A binder facing exposed β-strands has a mixed chemical problem to solve, because charged side chains, hydrophobic side chains and bare backbone all lie close together. This site, on a MaoC-like domain-containing protein from Actinomycetes, presented all three to an antibody Fv.

Target sequence: MSTSEITPGYTIPSFVVDPVDGEHIRQIALILDDPNPIHFDLHAVAAAGMGDREINQGGSTMAYIIDMITSWAGTRSALQRIKCRFRDNVRAGDVVTAGGTVLEVTGGGDNRRALCEVWVDRGDGTRVIDGTVVVAIPEE

Starting design: VH: QVQLVQSGAEVKKPGASVKVSCKAFGYTFTEYFLHWVRQAPGQGLEWVGWIIPGNGITRYAQKFQGRVTMTRDTSISTAYMELSRLRSDDTAVYYCARNESWGLDDYLDYWGQGTMVTVSS VL: DIQMTQSPSSVSASVGDRVTIACQASQSVDEYLNWYQQRPGKAPQLLIYKASTLASGVPSRFSGSGSGTDFTLTINSLQPEDFATYYCQQDWTLDWTFGGGTKLEIK

Folding the sequences together gives this model.
Amino acid sequence: MSTSEITPGYTIPSFVVDPVDGEHIRQIALILDDPNPIHFDLHAVAAAGMGDREINQGGSTMAYIIDMITSWAGTRSALQRIKCRFRDNVRAGDVVTAGGTVLEVTGGGDNRRALCEVWVDRGDGTRVIDGTVVVAIPEE
Amino acid sequence: QVQLVQSGAEVKKPGASVKVSCKAFGYTFTEYFLHWVRQAPGQGLEWVGWIIPGNGITRYAQKFQGRVTMTRDTSISTAYMELSRLRSDDTAVYYCARNESWGLDDYLDYWGQGTMVTVSS
Amino acid sequence: DIQMTQSPSSVSASVGDRVTIACQASQSVDEYLNWYQQRPGKAPQLLIYKASTLASGVPSRFSGSGSGTDFTLTINSLQPEDFATYYCQQDWTLDWTFGGGTKLEIK
């Protein structure tokens, strides 16, 4: 996919997890080699006071957004910033869908970036996380 | 130098609407989010919403959903905030303020001078 | 919405004092917390962003700290020009919220 097609209103290809595997959620959060994404995610989740904490930690739900962006951009280093608000729990066995849209494109050449609104929904339509990402989309 | 210049004070009756303008100087209008923030007399700051001038996308605080409309005219580098069904507790100074959309950190670096809107019965 | 609670609502202090102002978020905002200074009759001005980074031109006597839900703004040697109201504001979400403000009065 050409990065020149990425303009405001662009719909990011969805990322479906069917079903949510609790062990994979933890493993994905630990593998990420971004400066402190696991540290911030885990602390944010703990500070939010989650009910079913071991299964529904927000850090694991945030990883679905990271997977969507990595699959879309083709590289992990394209994800430059992530901010998310946890709205509801995800449990092992759920079906969830990550989605997003581009709000604005800034910069040019090698410094071109997309600000995107992102979310994760459960199969019952419940929004479990929403937020924003900044994604590098350099011109080819 | 960056400057945001707002329209003059308004006096309105309850139930009316008001439209405040914010004209941008000294920077590329479409490269920055523009926020509206209000302050009732003697009170704190209250976020109303933002607009992306380049594409017109908006977001409003829940308190104002259904009563506020933010627009812009990029040909004259001007943003607008319209508030309808005015009540006395809408009496406030309304500020526009710039948010750099280019960077990784979001804050309001330049503010307009404010527009006093008075709603009196 | 994320609620931002500032304390105290006002404080009186003398020139040279160390003053600390608190801001608490109803849920984690990570480090995405800004501070503004508003002098009477003026528009607010950015003081600190991302919890601890001083804005351009802000004196080094100002500092910010905290992450998650608890944040502080500290003035280490209060000057007469620091008489103002101080607001915290979170940019963690697209739905921004401000704290209620803290008025600093210099004795």

Every structure and binding effect described here was predicted by computation, not measured. Residues are numbered sequentially along each chain, without an antibody numbering scheme.

In the starting model, one target strand displayed the basic residues R81, K83 and R85, which met heavy-chain D106 and light-chain D91 and D95. The heavy-chain loops also covered the target's L103, E104, T106 and L115. Each candidate was built on the current lead and compared with it, beginning with this design.

The light-chain swap Y32R, in CDR-L1, was predicted to destabilize the complex severely. The tyrosine had rested against target K83, whereas the arginine variant could not be placed on the target with confidence. A positive charge beside a basic strand was a plausible cause, though there was no reliable structure to confirm it. The starting design stayed in the lead.

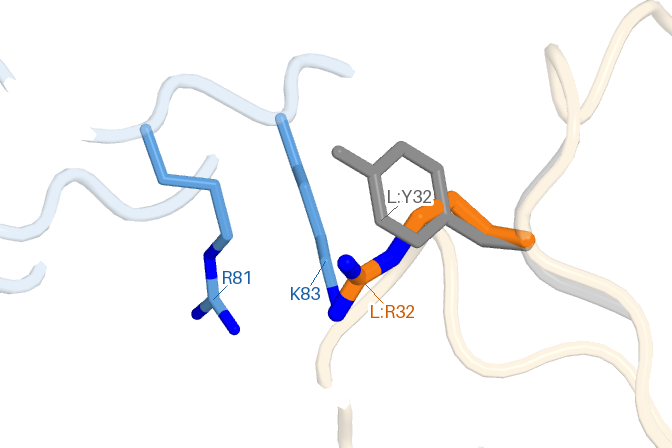
Light-chain Y32R is overlaid on the earlier pose near target R81 and K83, with the old side chain gray, the new one orange and target residues blue. Only one of the repeated predictions is pictured each time, with dashes for its possible hydrogen bonds; a bond that most other predictions lack is treated as absent in the text.

With heavy-chain G54S/W102F introduced, predicted affinity rose. In CDR-H2, the glycine had made no lasting contact, and serine added a hydroxyl that hydrogen-bonded to target E104. In CDR-H3, phenylalanine kept the tryptophan's packing against target T106 but lost its backbone hydrogen bond to R113. Either the new polar contact or the smaller ring could have helped, and both swaps went forward in the new lead.

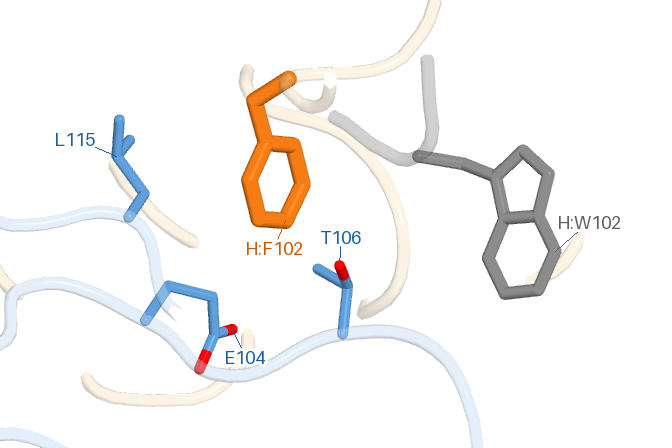
Heavy-chain W102F is shown with target E104, T106 and L115, the old binder overlaid on the new pose.

Heavy-chain S101I, also in CDR-H3, was classed as affinity-enhancing in the prediction. The serine had had no steady partner, while isoleucine packed against target E104, whose side chain offers a nonpolar stretch below its charge. Next door, heavy-chain F102 gained contacts with target V105, R113 and A114. The branched side chain may therefore have both added surface and settled the loop. This candidate became the current lead.

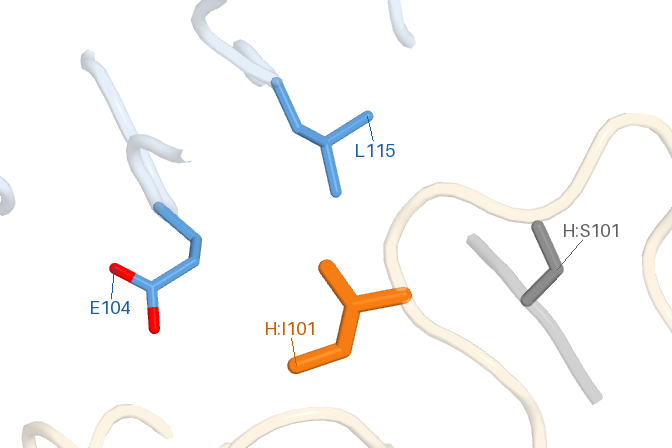
Heavy-chain S101I is shown beside target E104 and L115.

Heavy-chain I52E, in CDR-H2, sharply reduced modelled engagement of the target. The isoleucine had lain across target L103 and E104, and no trustworthy pose emerged with glutamate in its place. The likely trouble was twofold: a leucine lost its hydrophobic partner, and one carboxylate was brought near another. The swap was dropped.

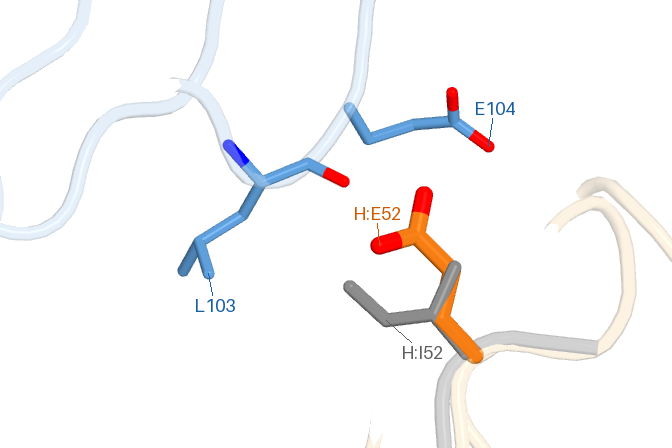
Heavy-chain I52E is overlaid on the earlier pose beside target L103 and E104.

The heavy-chain F102W candidate restored the original CDR-H3 tryptophan, and its computed binding was judged worse. The larger ring kept the phenylalanine's contacts with target E104, V105, T106, R113, A114 and L115, and also reached V134. However, heavy-chain F33 lost its packing on target L115, which suggests that the extra bulk came at a neighbour's expense. Phenylalanine stayed, having now been favored in a direct comparison.

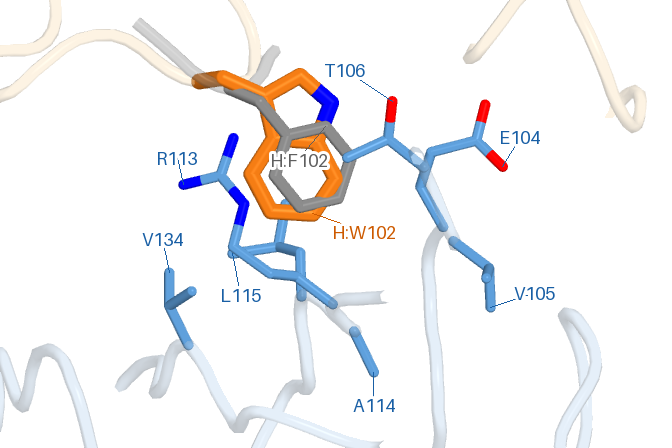
Heavy-chain F102W is shown among target E104, V105, T106, R113, A114, L115 and V134.

Carrying heavy-chain F33L/light-chain T93E, the modelled complex appeared far less stable than the current lead. In CDR-H1, leucine failed to keep the phenylalanine's contact with target L115. In CDR-L3, glutamate preserved the threonine's packing on target R85 and added a salt bridge to it. The lost aromatic contact looked the likelier culprit, although the paired swaps could not be judged separately. Neither was kept.

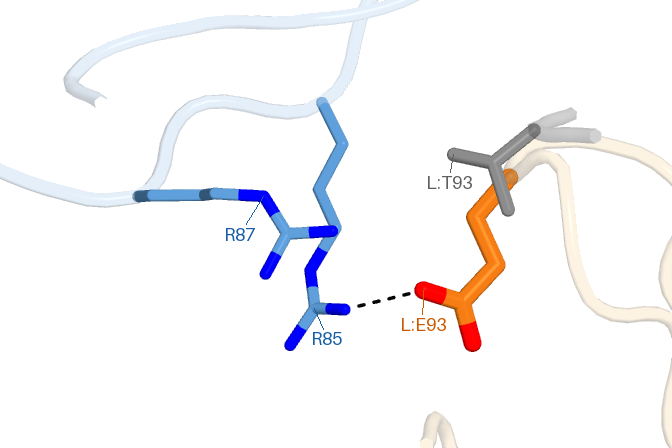
Light-chain T93E is shown with target R85 and R87.

Heavy-chain F33H, on its own, was predicted to destabilize the complex. Histidine exchanged the packing on target L115 for a hydrogen bond to E104, while heavy-chain S54, I101 and F102 all lost their contacts with that glutamate. New CDR-H3 contacts with target R81, R113 and V134 evidently did not compensate. Since neither leucine nor histidine held on to target L115, the position seemed to need both the reach and the nonpolar face of phenylalanine, which remained in the lead.

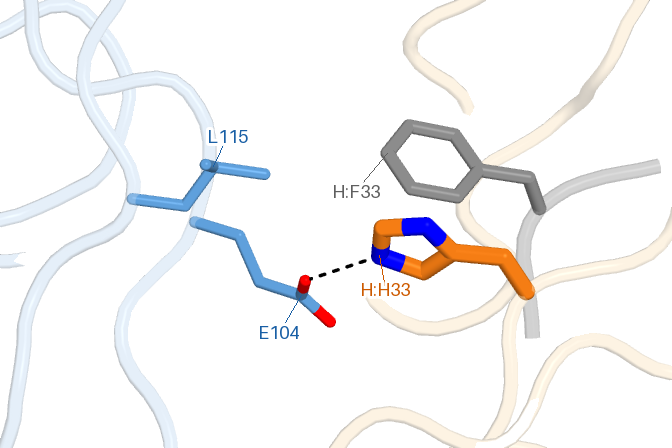
Heavy-chain F33H is shown with target E104 and L115.

When light-chain W92L was introduced in CDR-L3, computed affinity rose. The tryptophan had packed on target K83 and C84 and hydrogen-bonded to the C84 backbone. Leucine gave all that up and leaned on target R85 instead. Elsewhere, heavy-chain N55 gained a hydrogen bond to target E104, and heavy-chain F102 reached target V134. The local contacts alone did not explain the gain, but a smaller residue may have let the whole Fv sit more favorably. This candidate took over as the lead.

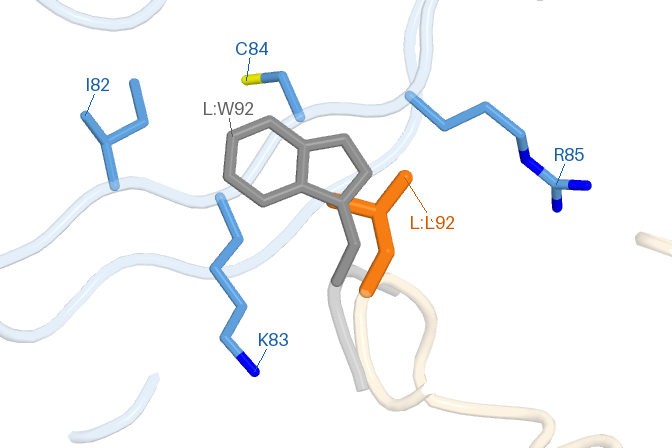
Light-chain W92L is shown along target I82, K83, C84 and R85.

Heavy-chain N55G, in CDR-H2, came out as roughly affinity-neutral in the prediction. The asparagine had packed on target P8 and hydrogen-bonded to E104 and the L103 backbone, whereas glycine only grazed P8. Heavy-chain I57 picked up packing on that proline, and light-chain framework residue I2 lost touch with target R85. Hydrogen bonds that compete with water often bring little net benefit, which may explain the tolerance. The lead kept its asparagine.

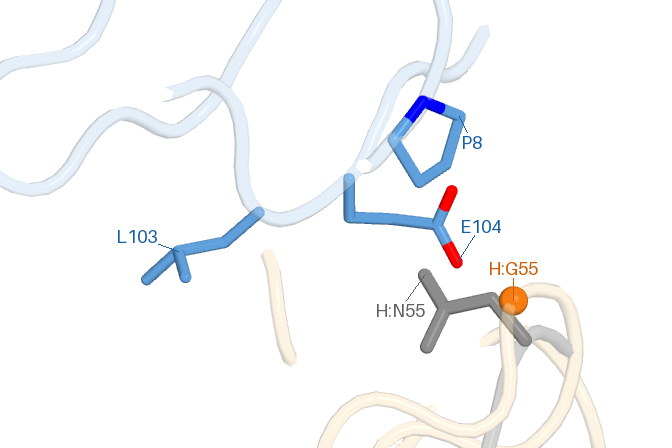
Heavy-chain N55G is shown with target P8, L103 and E104.

Heavy-chain I101D/light-chain L92W greatly reduced predicted engagement. Aspartate lost the isoleucine's packing on target E104 and put a like charge in its vicinity. The restored tryptophan regained target K83 and C84, and a few contacts formed with R81 and V134, but heavy-chain N55 and F102 let go of target E104 and V105, respectively. Tryptophan had already ranked below leucine here, so both swaps may have contributed. The lead was unchanged.

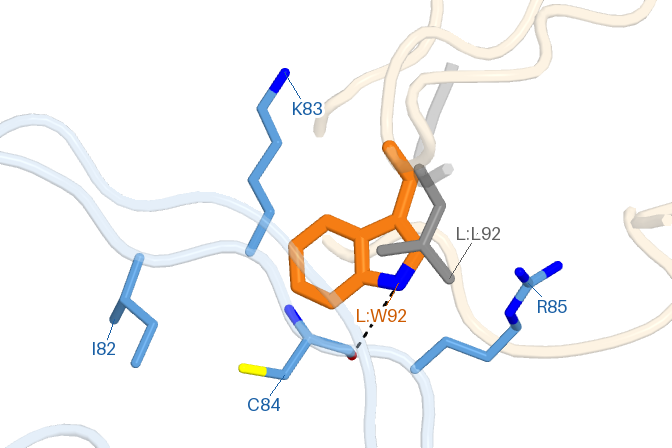
Light-chain L92W is shown along target I82, K83, C84 and R85.

The heavy-chain F102E/light-chain D91E candidate was judged far worse in computed binding. In CDR-H3, glutamate held none of the broad patch that the ring had covered, as might be expected of a charged group on a surface with nonpolar side chains and the target's own E104. In CDR-L3, the longer acid kept the salt bridge to target K83 but lost the backbone hydrogen bond to it. Removing the ring probably mattered more, though neither swap was tested alone. Both were discarded.

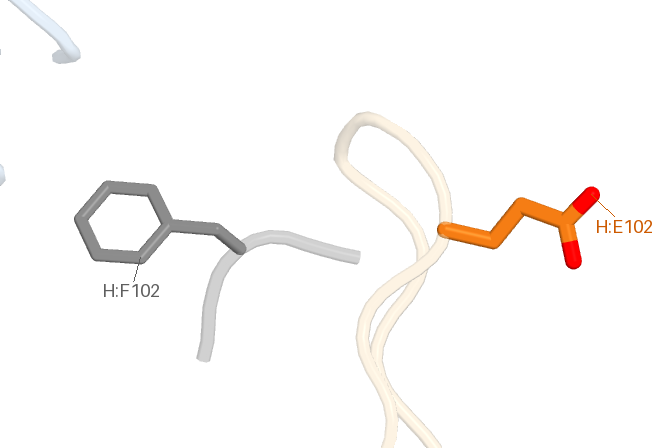
Heavy-chain F102E is shown with the old binder overlaid on the new pose and no target residue close enough to draw.

With light-chain Q27R/T93I, the modelled complex appeared about as stable as the current lead. Both positions, in CDR-L1 and CDR-L3, still packed on target R85. The arginine added a hydrogen bond to the backbone of target F86, and light-chain L92 gained contact with target K83. These additions brought no clear benefit, perhaps because the new positive charge sat beside a target arginine. The swaps were not carried forward.

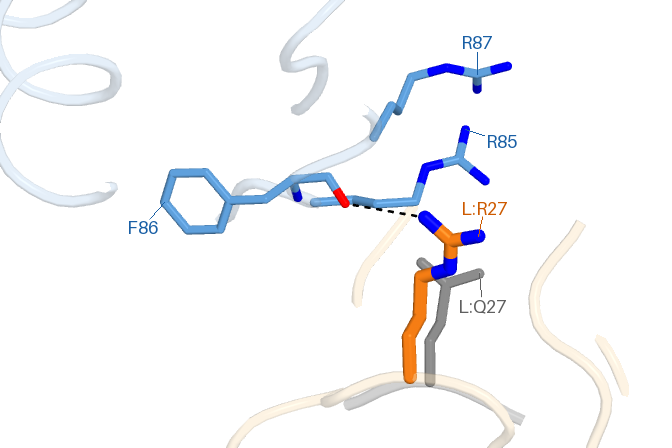
Light-chain Q27R is shown with target R85, F86 and R87.

Heavy-chain G103P, in CDR-H3, left the predicted stability of the complex essentially unchanged. Glycine had only brushed target R81, and proline made no lasting contact, although neighbouring heavy-chain L104 gained packing and a backbone hydrogen bond with that arginine. The loop apparently accepted a stiffer residue without profiting from it, and glycine stayed.

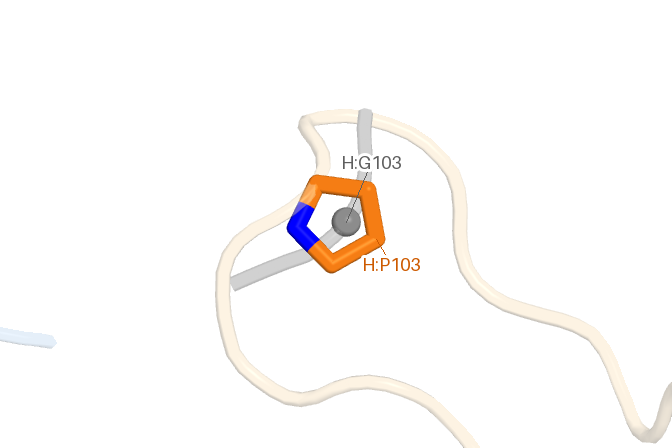
Heavy-chain G103P is shown with no target residue near enough to draw.

With light-chain D30W/T93E introduced, predicted affinity held about steady. In CDR-L1, the aspartate had scarcely reached target C84, while tryptophan packed on a different patch at A44, V45 and M62. In CDR-L3, glutamate kept the packing on target R85 and formed salt bridges with R85 and R87. Possibly offsetting this, heavy-chain N55 lost its bond to target E104 and light-chain L94 lost contact with target L103. The lead stood, and the tolerance of T93E here pointed further toward heavy-chain F33L as the problem in their earlier pairing.

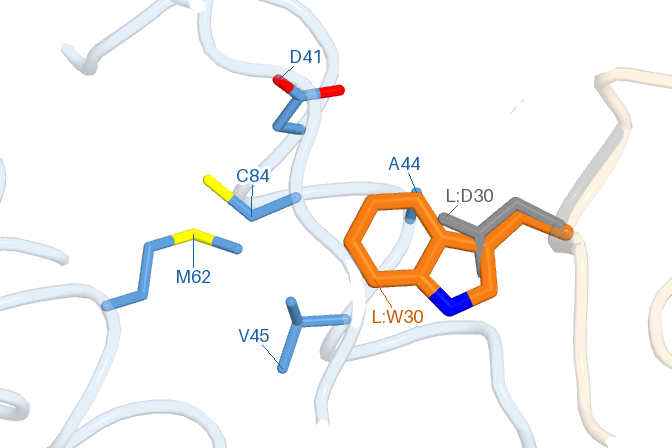
Light-chain D30W is shown with target D41, A44, V45, M62 and C84, the old binder overlaid on the new pose.

The best design overall carried heavy-chain G54S/S101I/W102F and light-chain W92L. Its predicted binding ranked far above that of the start, and its interface was modelled with confidence.

Final design: VH: QVQLVQSGAEVKKPGASVKVSCKAFGYTFTEYFLHWVRQAPGQGLEWVGWIIPSNGITRYAQKFQGRVTMTRDTSISTAYMELSRLRSDDTAVYYCARNEIFGLDDYLDYWGQGTMVTVSS VL: DIQMTQSPSSVSASVGDRVTIACQASQSVDEYLNWYQQRPGKAPQLLIYKASTLASGVPSRFSGSGSGTDFTLTINSLQPEDFATYYCQQDLTLDWTFGGGTKLEIK

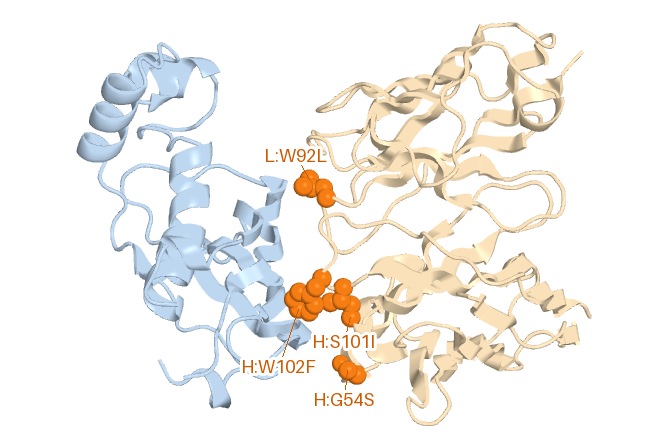
The whole final complex is shown with the target pale blue, the binder pale orange and the side chains that differ from the start as orange spheres.

For this target, the predictions favored well-fitted hydrophobic side chains over the strands bearing L103, E104 and L115. On the heavy chain, that meant phenylalanine at 33 and 102 and isoleucine at 52 and 101, accompanied by a serine at 54 whose hydrogen bond was never tested alone. Along the target's basic strand, the best design kept salt bridges from heavy-chain D106 and light-chain D91, with packing from light-chain Y32 and L92. Heavy-chain 55 and 103 and light-chain 27, 30 and 93 could change without clear gain or loss.

The predictions disfavored acids at heavy-chain 52, 101 and 102 (the latter two seen only in paired swaps), smaller or more polar residues at heavy-chain 33, and arginine at light-chain 32. They also disfavored tryptophan at heavy-chain 102 and light-chain 92, where a smaller hydrophobic residue made fewer contacts of its own but seemed to let the rest of the interface fit better.